# Notebook: a nanobody against an AsnC/Lrp ligand binding domain-containing protein

The target is a transcription regulator AsnC/Lrp ligand binding domain-containing protein from an unclassified Candidatus Bathyarchaeota archaeon.

Target sequence: MVSIAYILINMDIGKGSVLTEALKEIPEIKELYNVYGIYDYVVRVEAETIDQLKYIIAKKIRPLNHIKSTLTMIAIE

Starting nanobody, numbered sequentially from its first residue: EVQLVESGGGLVQPGGSLRLSCAASGRMSSFYLMGWYRQAPGKGRELVAGIFSIENATGYADSVKGRFTISRDNAKNTLYLQMNSLRPEDTAVYYCAFTNFIRTGGGVLSETYWGQGTLVTVSS

This is the structural model for those sequences.
Amino acid sequence: MVSIAYILINMDIGKGSVLTEALKEIPEIKELYNVYGIYDYVVRVEAETIDQLKYIIAKKIRPLNHIKSTLTMIAIE
Amino acid sequence: EVQLVESGGGLVQPGGSLRLSCAASGRMSSFYLMGWYRQAPGKGRELVAGIFSIENATGYADSVKGRFTISRDNAKNTLYLQMNSLRPEDTAVYYCAFTNFIRTGGGVLSETYWGQGTLVTVSS
Repeated sequence: MVSIAYILINMDIGKGSVLTEALKEIPEIKELYNVYGIYDYVVRVEAETIDQLKYIIAKKIRPLNHIKSTLTMIAIE
Repeated sequence: EVQLVESGGGLVQPGGSLRLSCAASGRMSSFYLMGWYRQAPGKGRELVAGIFSIENATGYADSVKGRFTISRDNAKNTLYLQMNSLRPEDTAVYYCAFTNFIRTGGGVLSETYWGQGTLVTVSS
């Protein structure tokens, strides 16, 4: 059983390839979608616990350069 | 095409509550986001709360966590936003939105459909 989050990401204009490569380095990101429209990325993050999930998001994802904003959506049973 | 009809906006005092509704109809994919956005005067439109079709994952902007609750009635195909402990800074036009995520050969296309918006004014 894993804890799951989906993160909607908007990024700074013109930095997509840099951010994409940084996101690919995070092993807890199990799915990464380059999105065309009002969002730039949707990522699926998996961890063993909710606390680990929040740690990954706060310490590995949100500090990445070129992220303009995020919204974290956590799966509810 | 997806059609969205919002209701429930109005004038309320600080500390009050409102419940917004959004009835959805039309063709939906298996991977979509329904959400509430808001736009205050002079500001950009921001996602306030969302719910995914998969796993019913939900999320909230930090400014509304603990005060707003998003929910969905699948039988009525209706999205709700319960807004409690309202503050003057919550004053905005609130938009229901429906985003399909469609796989293409080069990525994912998102198609977003918007309601007309419903005004929420929080003022003493």

Structures and binding effects alike were computed from models, and none has been tested at the bench.

## Trial 1: G50I

Binding affinity following G50I was predicted to be lower than that of the starting design. G50 sits in CDR2 of the binder, where it made only marginal contact with target M73. The model did not place the I50 variant reliably against the target, so no new contacts can be read. One plausible reason is size: glycine has no side chain, and isoleucine may need room that this spot lacks. The starting design remained the best design so far.

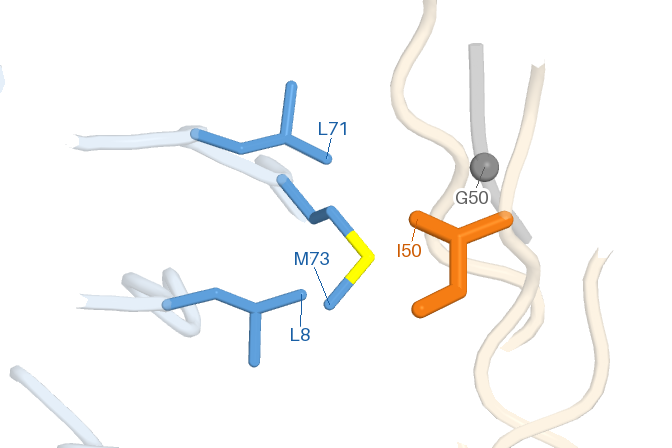
Close-up of G50I, with the old side chain in gray, the new one in orange and target residues L8, L71 and M73 in blue. Only one of the repeated predictions is pictured each time, with dashes for its possible hydrogen bonds; a bond that most other predictions lack is treated as absent in the text.

## Trial 2: I54L

I54L, within the CDR2 part of the binding region, was predicted to favor binding to the target. I54 had only grazed target Y6, whereas L54 packed against it. Nearby, binder F31 gained packing on Y33, E55 on Y6 and A57 on I74, while L47 lost Y39 and F52 lost L8. The two side chains are equally greasy and differ only in where they branch, so leucine's shape probably suited the tyrosine better. The variant became the best design so far.

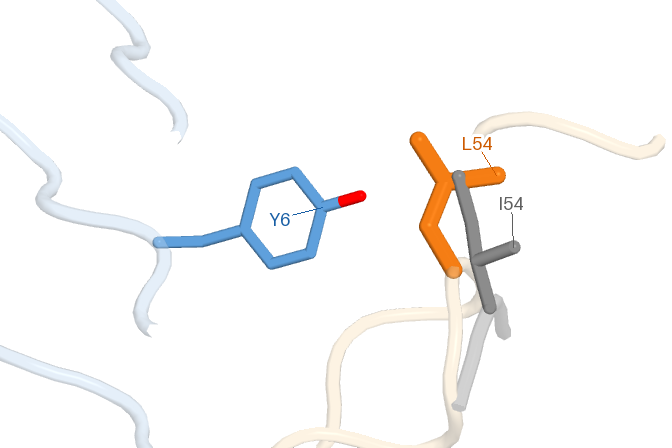
Close-up of I54L beside target residue Y6.

## Trial 3: T58I + L109Y

With T58I + L109Y, the affinity of the binder for the target was predicted to rise. In CDR2, residue 58 kept its backbone-to-backbone hydrogen bond with target I74, which does not depend on the side chain; isoleucine simply replaced a polar group with a greasy one. In CDR3, L109 had made slight contact with target Y36, and Y109 packed against it. Greasier or aromatic surface at these spots may have helped, but the replacements came together and the gain cannot be assigned to either. Both were carried forward in the new best design so far.

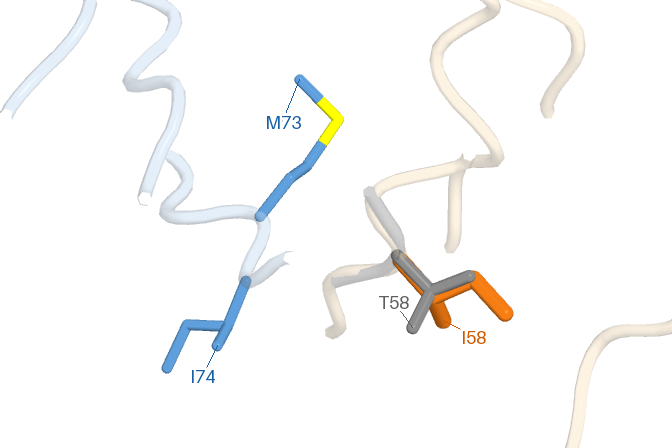
Close-up of T58I beside target residues M73 and I74.

## Trial 4: L54Y + G107Q

Binding affinity following L54Y + G107Q was predicted to be far lower. In CDR2, L54 had packed on target Y6, but Y54 held no steady contact with the target. In CDR3, G107 had scarcely met N34 and Y36, while Q107 packed on Y36 and formed a hydrogen bond with it. Other gains were L47 packing on Y39 and a hydrogen bond from the S110 side chain to the backbone of I38. Against these, F31 lost Y33, E55 lost I4, and V108 lost its backbone hydrogen bond with N34. The larger, more polar tyrosine may have fitted poorly at 54, though the pairing leaves the share of each replacement open. The variant was set aside.

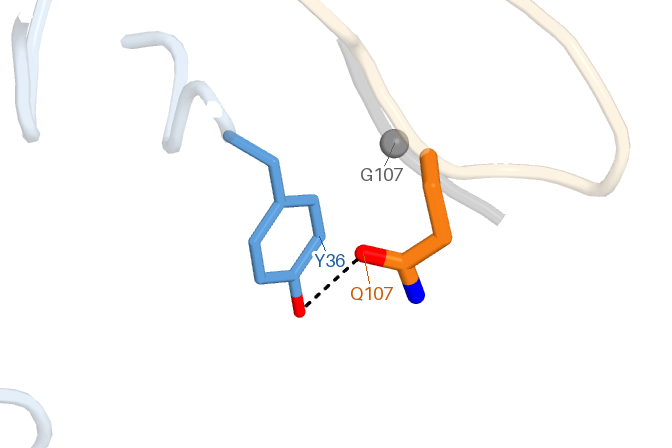
Close-up of G107Q beside target residue Y36.

## Trial 5: F52R

F52R, in the CDR2 part of the binding region, was predicted to strongly disfavor binding to the target. F52 had packed on target Y6, V42 and M73. With R52, the model settled on no dependable arrangement, so its contacts cannot be described. The likely problem is charge: arginine would bring a positive group into a largely greasy patch. The best design so far kept F52.

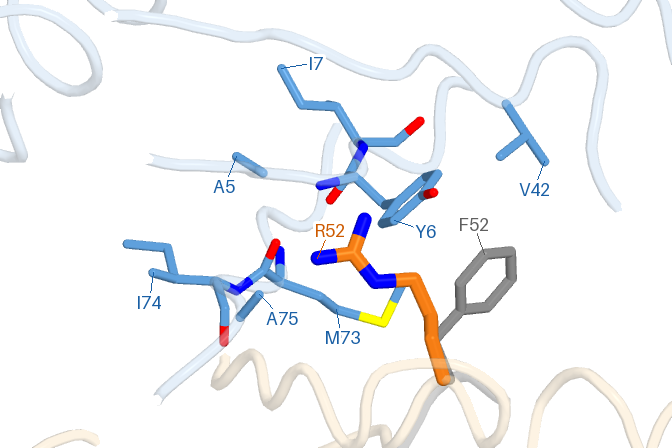
Close-up of F52R, with the variant laid onto the earlier design's pose, near target residues Y6, V42, M73 and I74.

## Trial 6: E55D + I58R

With E55D + I58R, the affinity of the binder for the target was predicted to fall. Both positions are in CDR2. E55 had packed on target I4 and Y6 and formed a salt bridge with R44. D55 kept the salt bridge and the Y6 packing and added a hydrogen bond to Y6, but lost I4. R58 kept the backbone hydrogen bond with I74 and packed on I76, and A57 gained packing on Y6. Since the contacts look largely intact, they do not explain the drop; a shorter acid at 55 or a charge beside greasy residues at 58 might each carry a cost. The best design so far was unchanged.

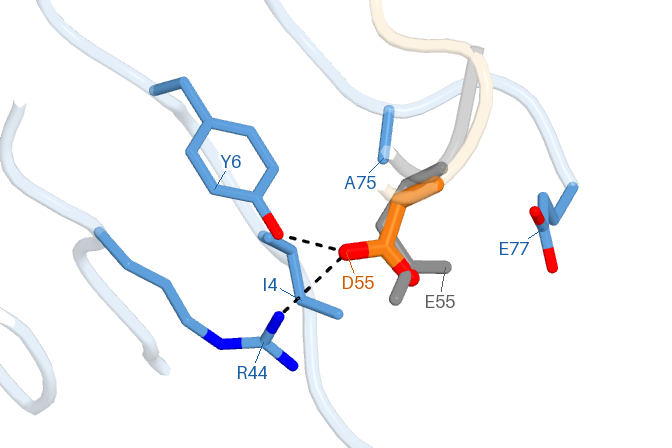
Close-up of E55D near target residues I4, Y6 and R44.

## Trial 7: G106V + T112H

Binding affinity following G106V + T112H was predicted to be far lower. Both positions lie in CDR3. Residue 106 made only slight contact with target Y36 before and after, and residue 112 packed on I38 as either threonine or histidine. The visible loss was elsewhere in the loop, where V108 gave up its backbone hydrogen bond with N34. Added bulk may have shifted the loop, but the trial does not show which replacement was responsible. Neither was kept.

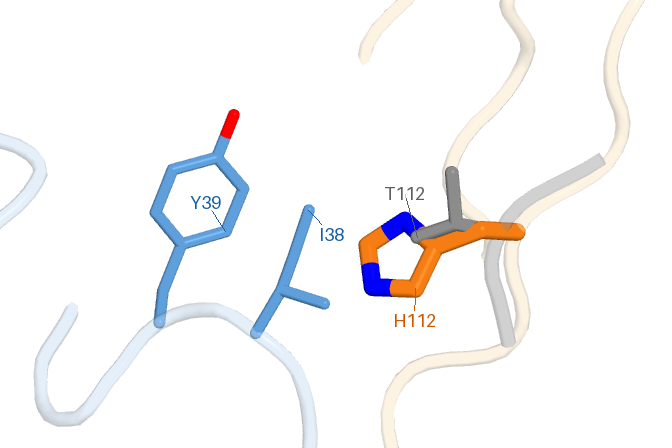
Close-up of T112H beside target residues I38 and Y39.

## Trial 8: E55P + S110D

E55P + S110D, within the binding region of the binder, was predicted to strongly disfavor binding to the target. In CDR2, P55 packed on target I4, Y6 and A75 but could not keep the salt bridge that E55 had made with R44. In CDR3, D110 kept the backbone hydrogen bond with Y36, while its side chain bonded to the backbones of I38 and Y39 instead of Y36, and packed on V35, G37 and I38. N56 gained a backbone hydrogen bond with I76; L54 lost Y6, and V108 lost its backbone bond with N34. Loss of the charge pair is a reasonable suspect, but the two replacements were not separated. The best design so far stayed in place.

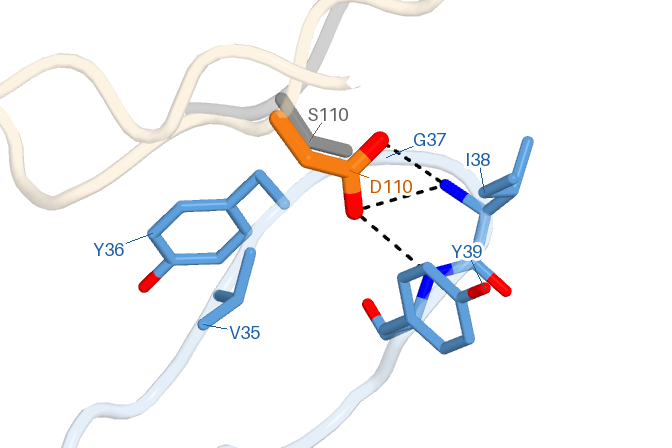
Close-up of S110D near target residues V35, Y36, G37, I38 and Y39.

## Trial 9: F52L

With F52L, the affinity of the binder for the target was predicted to rise. In CDR2, L52 still packed on target Y6 and M73 but no longer on V42, which F52 had also reached. In CDR1, L33 lost its packing on M73. On contacts alone this looks like a loss, so they do not explain the gain; a smaller side chain that is still greasy may simply fit more easily. L52 was carried forward in the new best design so far.

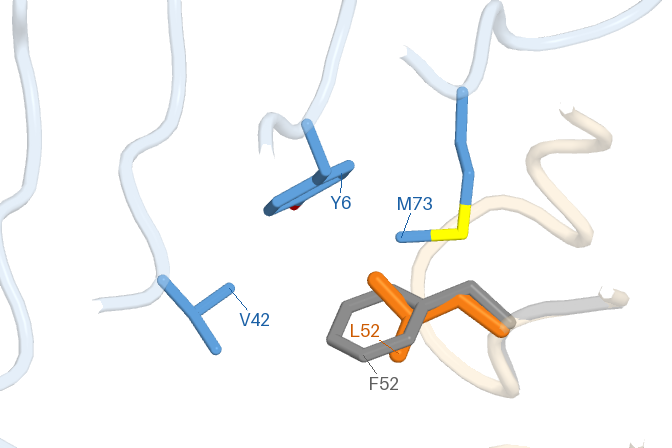
Close-up of F52L beside target residues Y6, V42 and M73.

## Trial 10: L54I

Binding affinity following L54I was predicted to be lower. This CDR2 replacement restored the starting residue in the new background. I54 still packed on target Y6, as L54 had, and L33 gained M73. However, F31 lost Y33 and E55 lost I4. Because the swap changes shape and not greasiness, leucine's branching again appears to be the better match. L54 stayed in the best design so far.

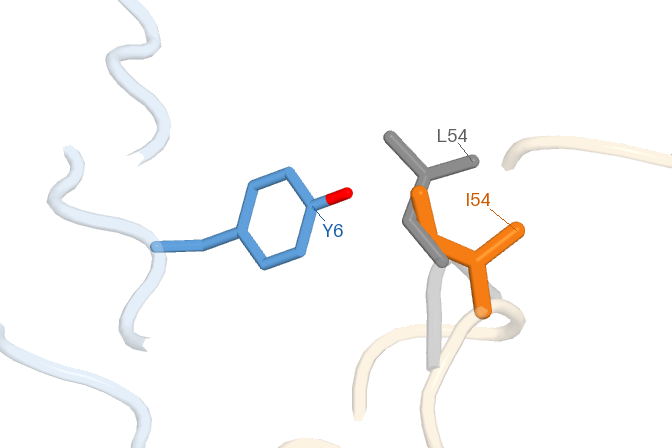
Close-up of L54I beside target residue Y6.

## Trial 11: L33I + L52Y

L33I + L52Y, within the binding region of the binder, was predicted to strongly disfavor binding to the target. In CDR1, L33 had packed on target Y39, while I33 packed on L8 and M73 instead. In CDR2, residue 52 packed on Y6 and M73 as either leucine or tyrosine, and L47 gained Y39. The listed contacts do not account for so large a drop. Tyrosine's extra bulk and polar group may have been poorly tolerated, but the effect of I33 cannot be separated from it. Neither replacement was retained.

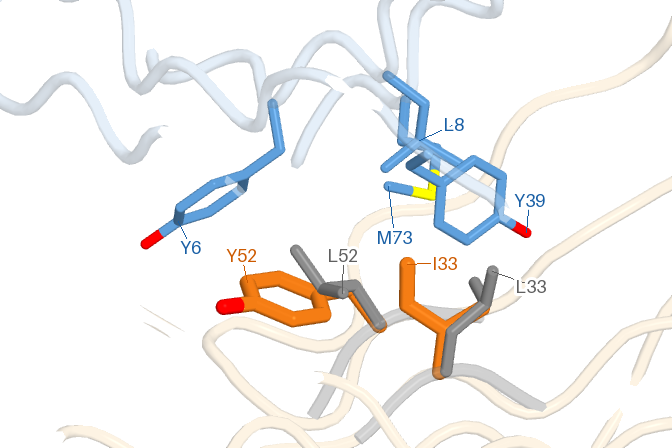
Close-up of L33I + L52Y near target residues Y6, L8, Y39 and M73.

## Trial 12: M34L

With M34L, the affinity of the binder for the target was predicted to fall sharply. Residue 34 is in CDR1 and had no steady contact with the target as either methionine or leucine. Its neighbors changed, though: L33 gained L8 and M73 and L47 gained Y39, while F31 lost Y33, L54 lost Y6 and E55 lost I4. The effect was therefore probably indirect, with a differently shaped side chain disturbing the residues that do touch the target. M34 was kept.

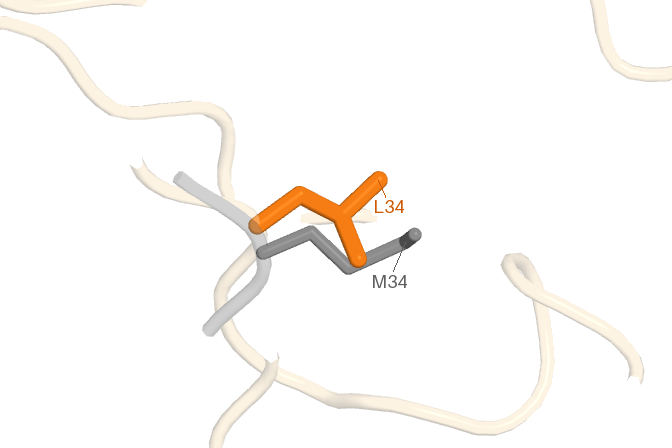
Close-up of M34L, where no target residue is close enough to be drawn.

## Trial 13: I58W

Binding affinity following I58W was predicted to be far lower. In CDR2, I58 had packed on target I76 and formed a backbone hydrogen bond with I74. W58 kept the backbone bond but lost the packing, while L33 gained M73. Tryptophan is greasy too, so its much greater size is the likelier difficulty. The best design so far kept I58.

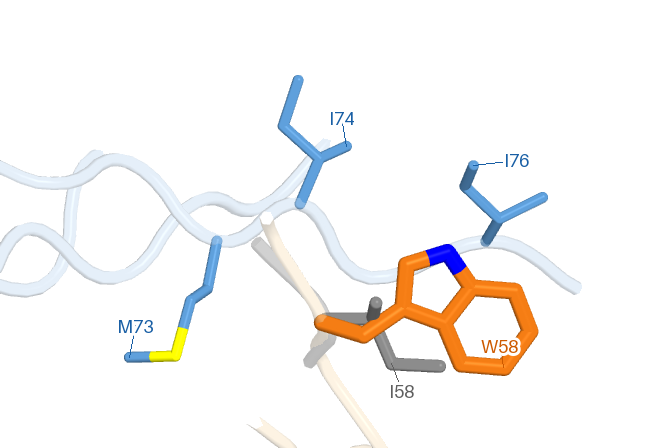
Close-up of I58W beside target residues M73, I74 and I76.

## Trial 14: G50E + F101L

G50E + F101L, within the binding region of the binder, was predicted to disfavor binding to the target. In CDR2, E50 packed on target M73 and formed a hydrogen bond with Y39, where G50 had offered only slight contact. In CDR3, F101 had packed on V35 and V42, but the smaller L101 made little contact with V35. L33 gained L8 and M73, while F31 lost Y33 and E55 lost Y6. Lost aromatic surface at 101 may have outweighed the new hydrogen bond, though the pairing leaves this unsettled. The variant was not carried forward.

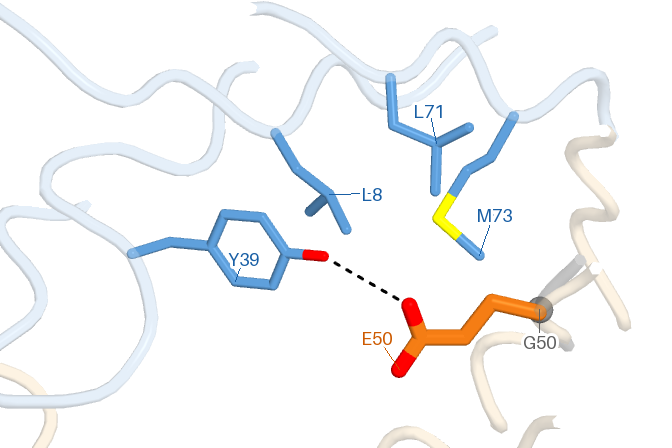
Close-up of G50E near target residues L8, Y39, L71 and M73.

## Trial 15: Y109D + S110A

With Y109D + S110A, the affinity of the binder for the target was predicted to stay about where it was. Both residues are in CDR3. Y109 had packed on target Y36, and D109 scarcely met it. A110 kept the backbone hydrogen bond with Y36 but lost the one made by the serine side chain, and R103 lost its packing on Y33. These losses had no clear predicted cost, which suggests that the surviving backbone bond mattered more than the side chains. With no gain, the best design so far stayed as it was.

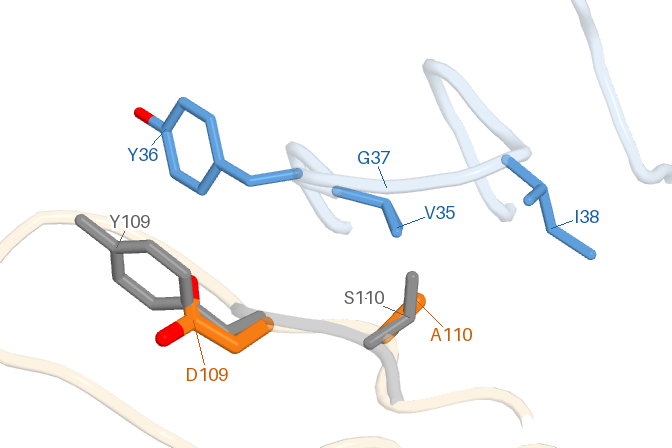
Close-up of Y109D + S110A near target residues V35, Y36, G37 and I38.

## Trial 16: S29G + T104R

Binding affinity following S29G + T104R was predicted to be higher. Residue 29 is in CDR1 and residue 104 in CDR3, and neither had steady contact with the target before or after replacement. The contacts therefore do not explain the gain, and it cannot be divided between the two. Both were carried forward.

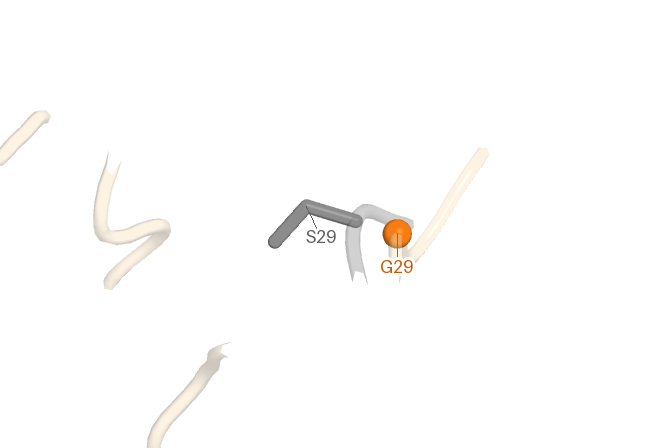
Close-up of S29G, where no target residue is close enough to be drawn.

## The final design

This last variant was the best overall, with a predicted affinity far above that of the starting design. It carries S29G, F52L, I54L, T58I, T104R and L109Y.

Final nanobody sequence: EVQLVESGGGLVQPGGSLRLSCAASGRMGSFYLMGWYRQAPGKGRELVAGILSLENAIGYADSVKGRFTISRDNAKNTLYLQMNSLRPEDTAVYYCAFTNFIRRGGGVYSETYWGQGTLVTVSS

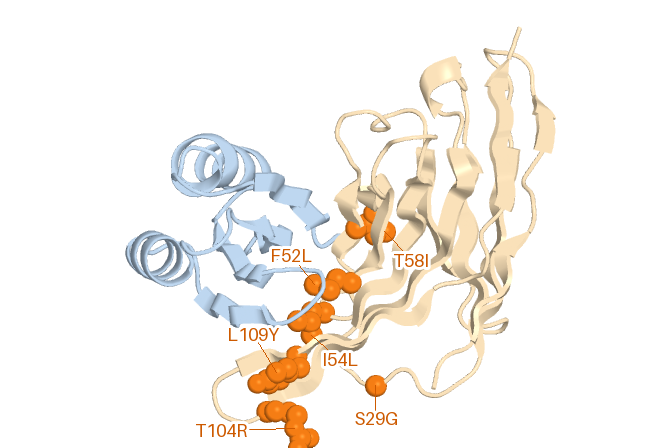
The whole final complex, with the target in pale blue, the binder in pale orange and the side chains that differ from the start as orange spheres.

## What this target wants from a binder

The predictions favor a greasy CDR2 set against target Y6, M73 and I74. Leucine is the best supported choice at 54, where isoleucine did worse in either direction of the swap. At 52 leucine surpassed phenylalanine, and arginine was strongly disfavored; tyrosine also failed there, but alongside L33I. At 58 isoleucine is a sound choice and tryptophan looks too large, while the case against arginine is less certain because E55D came with it.

Glutamate at 55 pairs with target R44 and is worth keeping, although its replacements were never tested alone. G50 is best left small: isoleucine did worse alone, and glutamate did worse alongside F101L. M34 deserves the same caution despite not touching the target.

In CDR3, the backbone matters. V108 and S110 form backbone hydrogen bonds with target N34 and Y36, and every variant that lost the V108 bond to N34 was predicted to be far weaker, though always with paired replacements. Bulk at 106 or 107 is therefore a risk. An aromatic residue at 101 reaches V35 and V42, while the side chains at 109 and 110 seem more forgiving.

F31 packing on target Y33 is also worth protecting, since the variants that lost it were all predicted to be weaker. What to avoid, above all, is charge or excess bulk in the greasy CDR2 patch.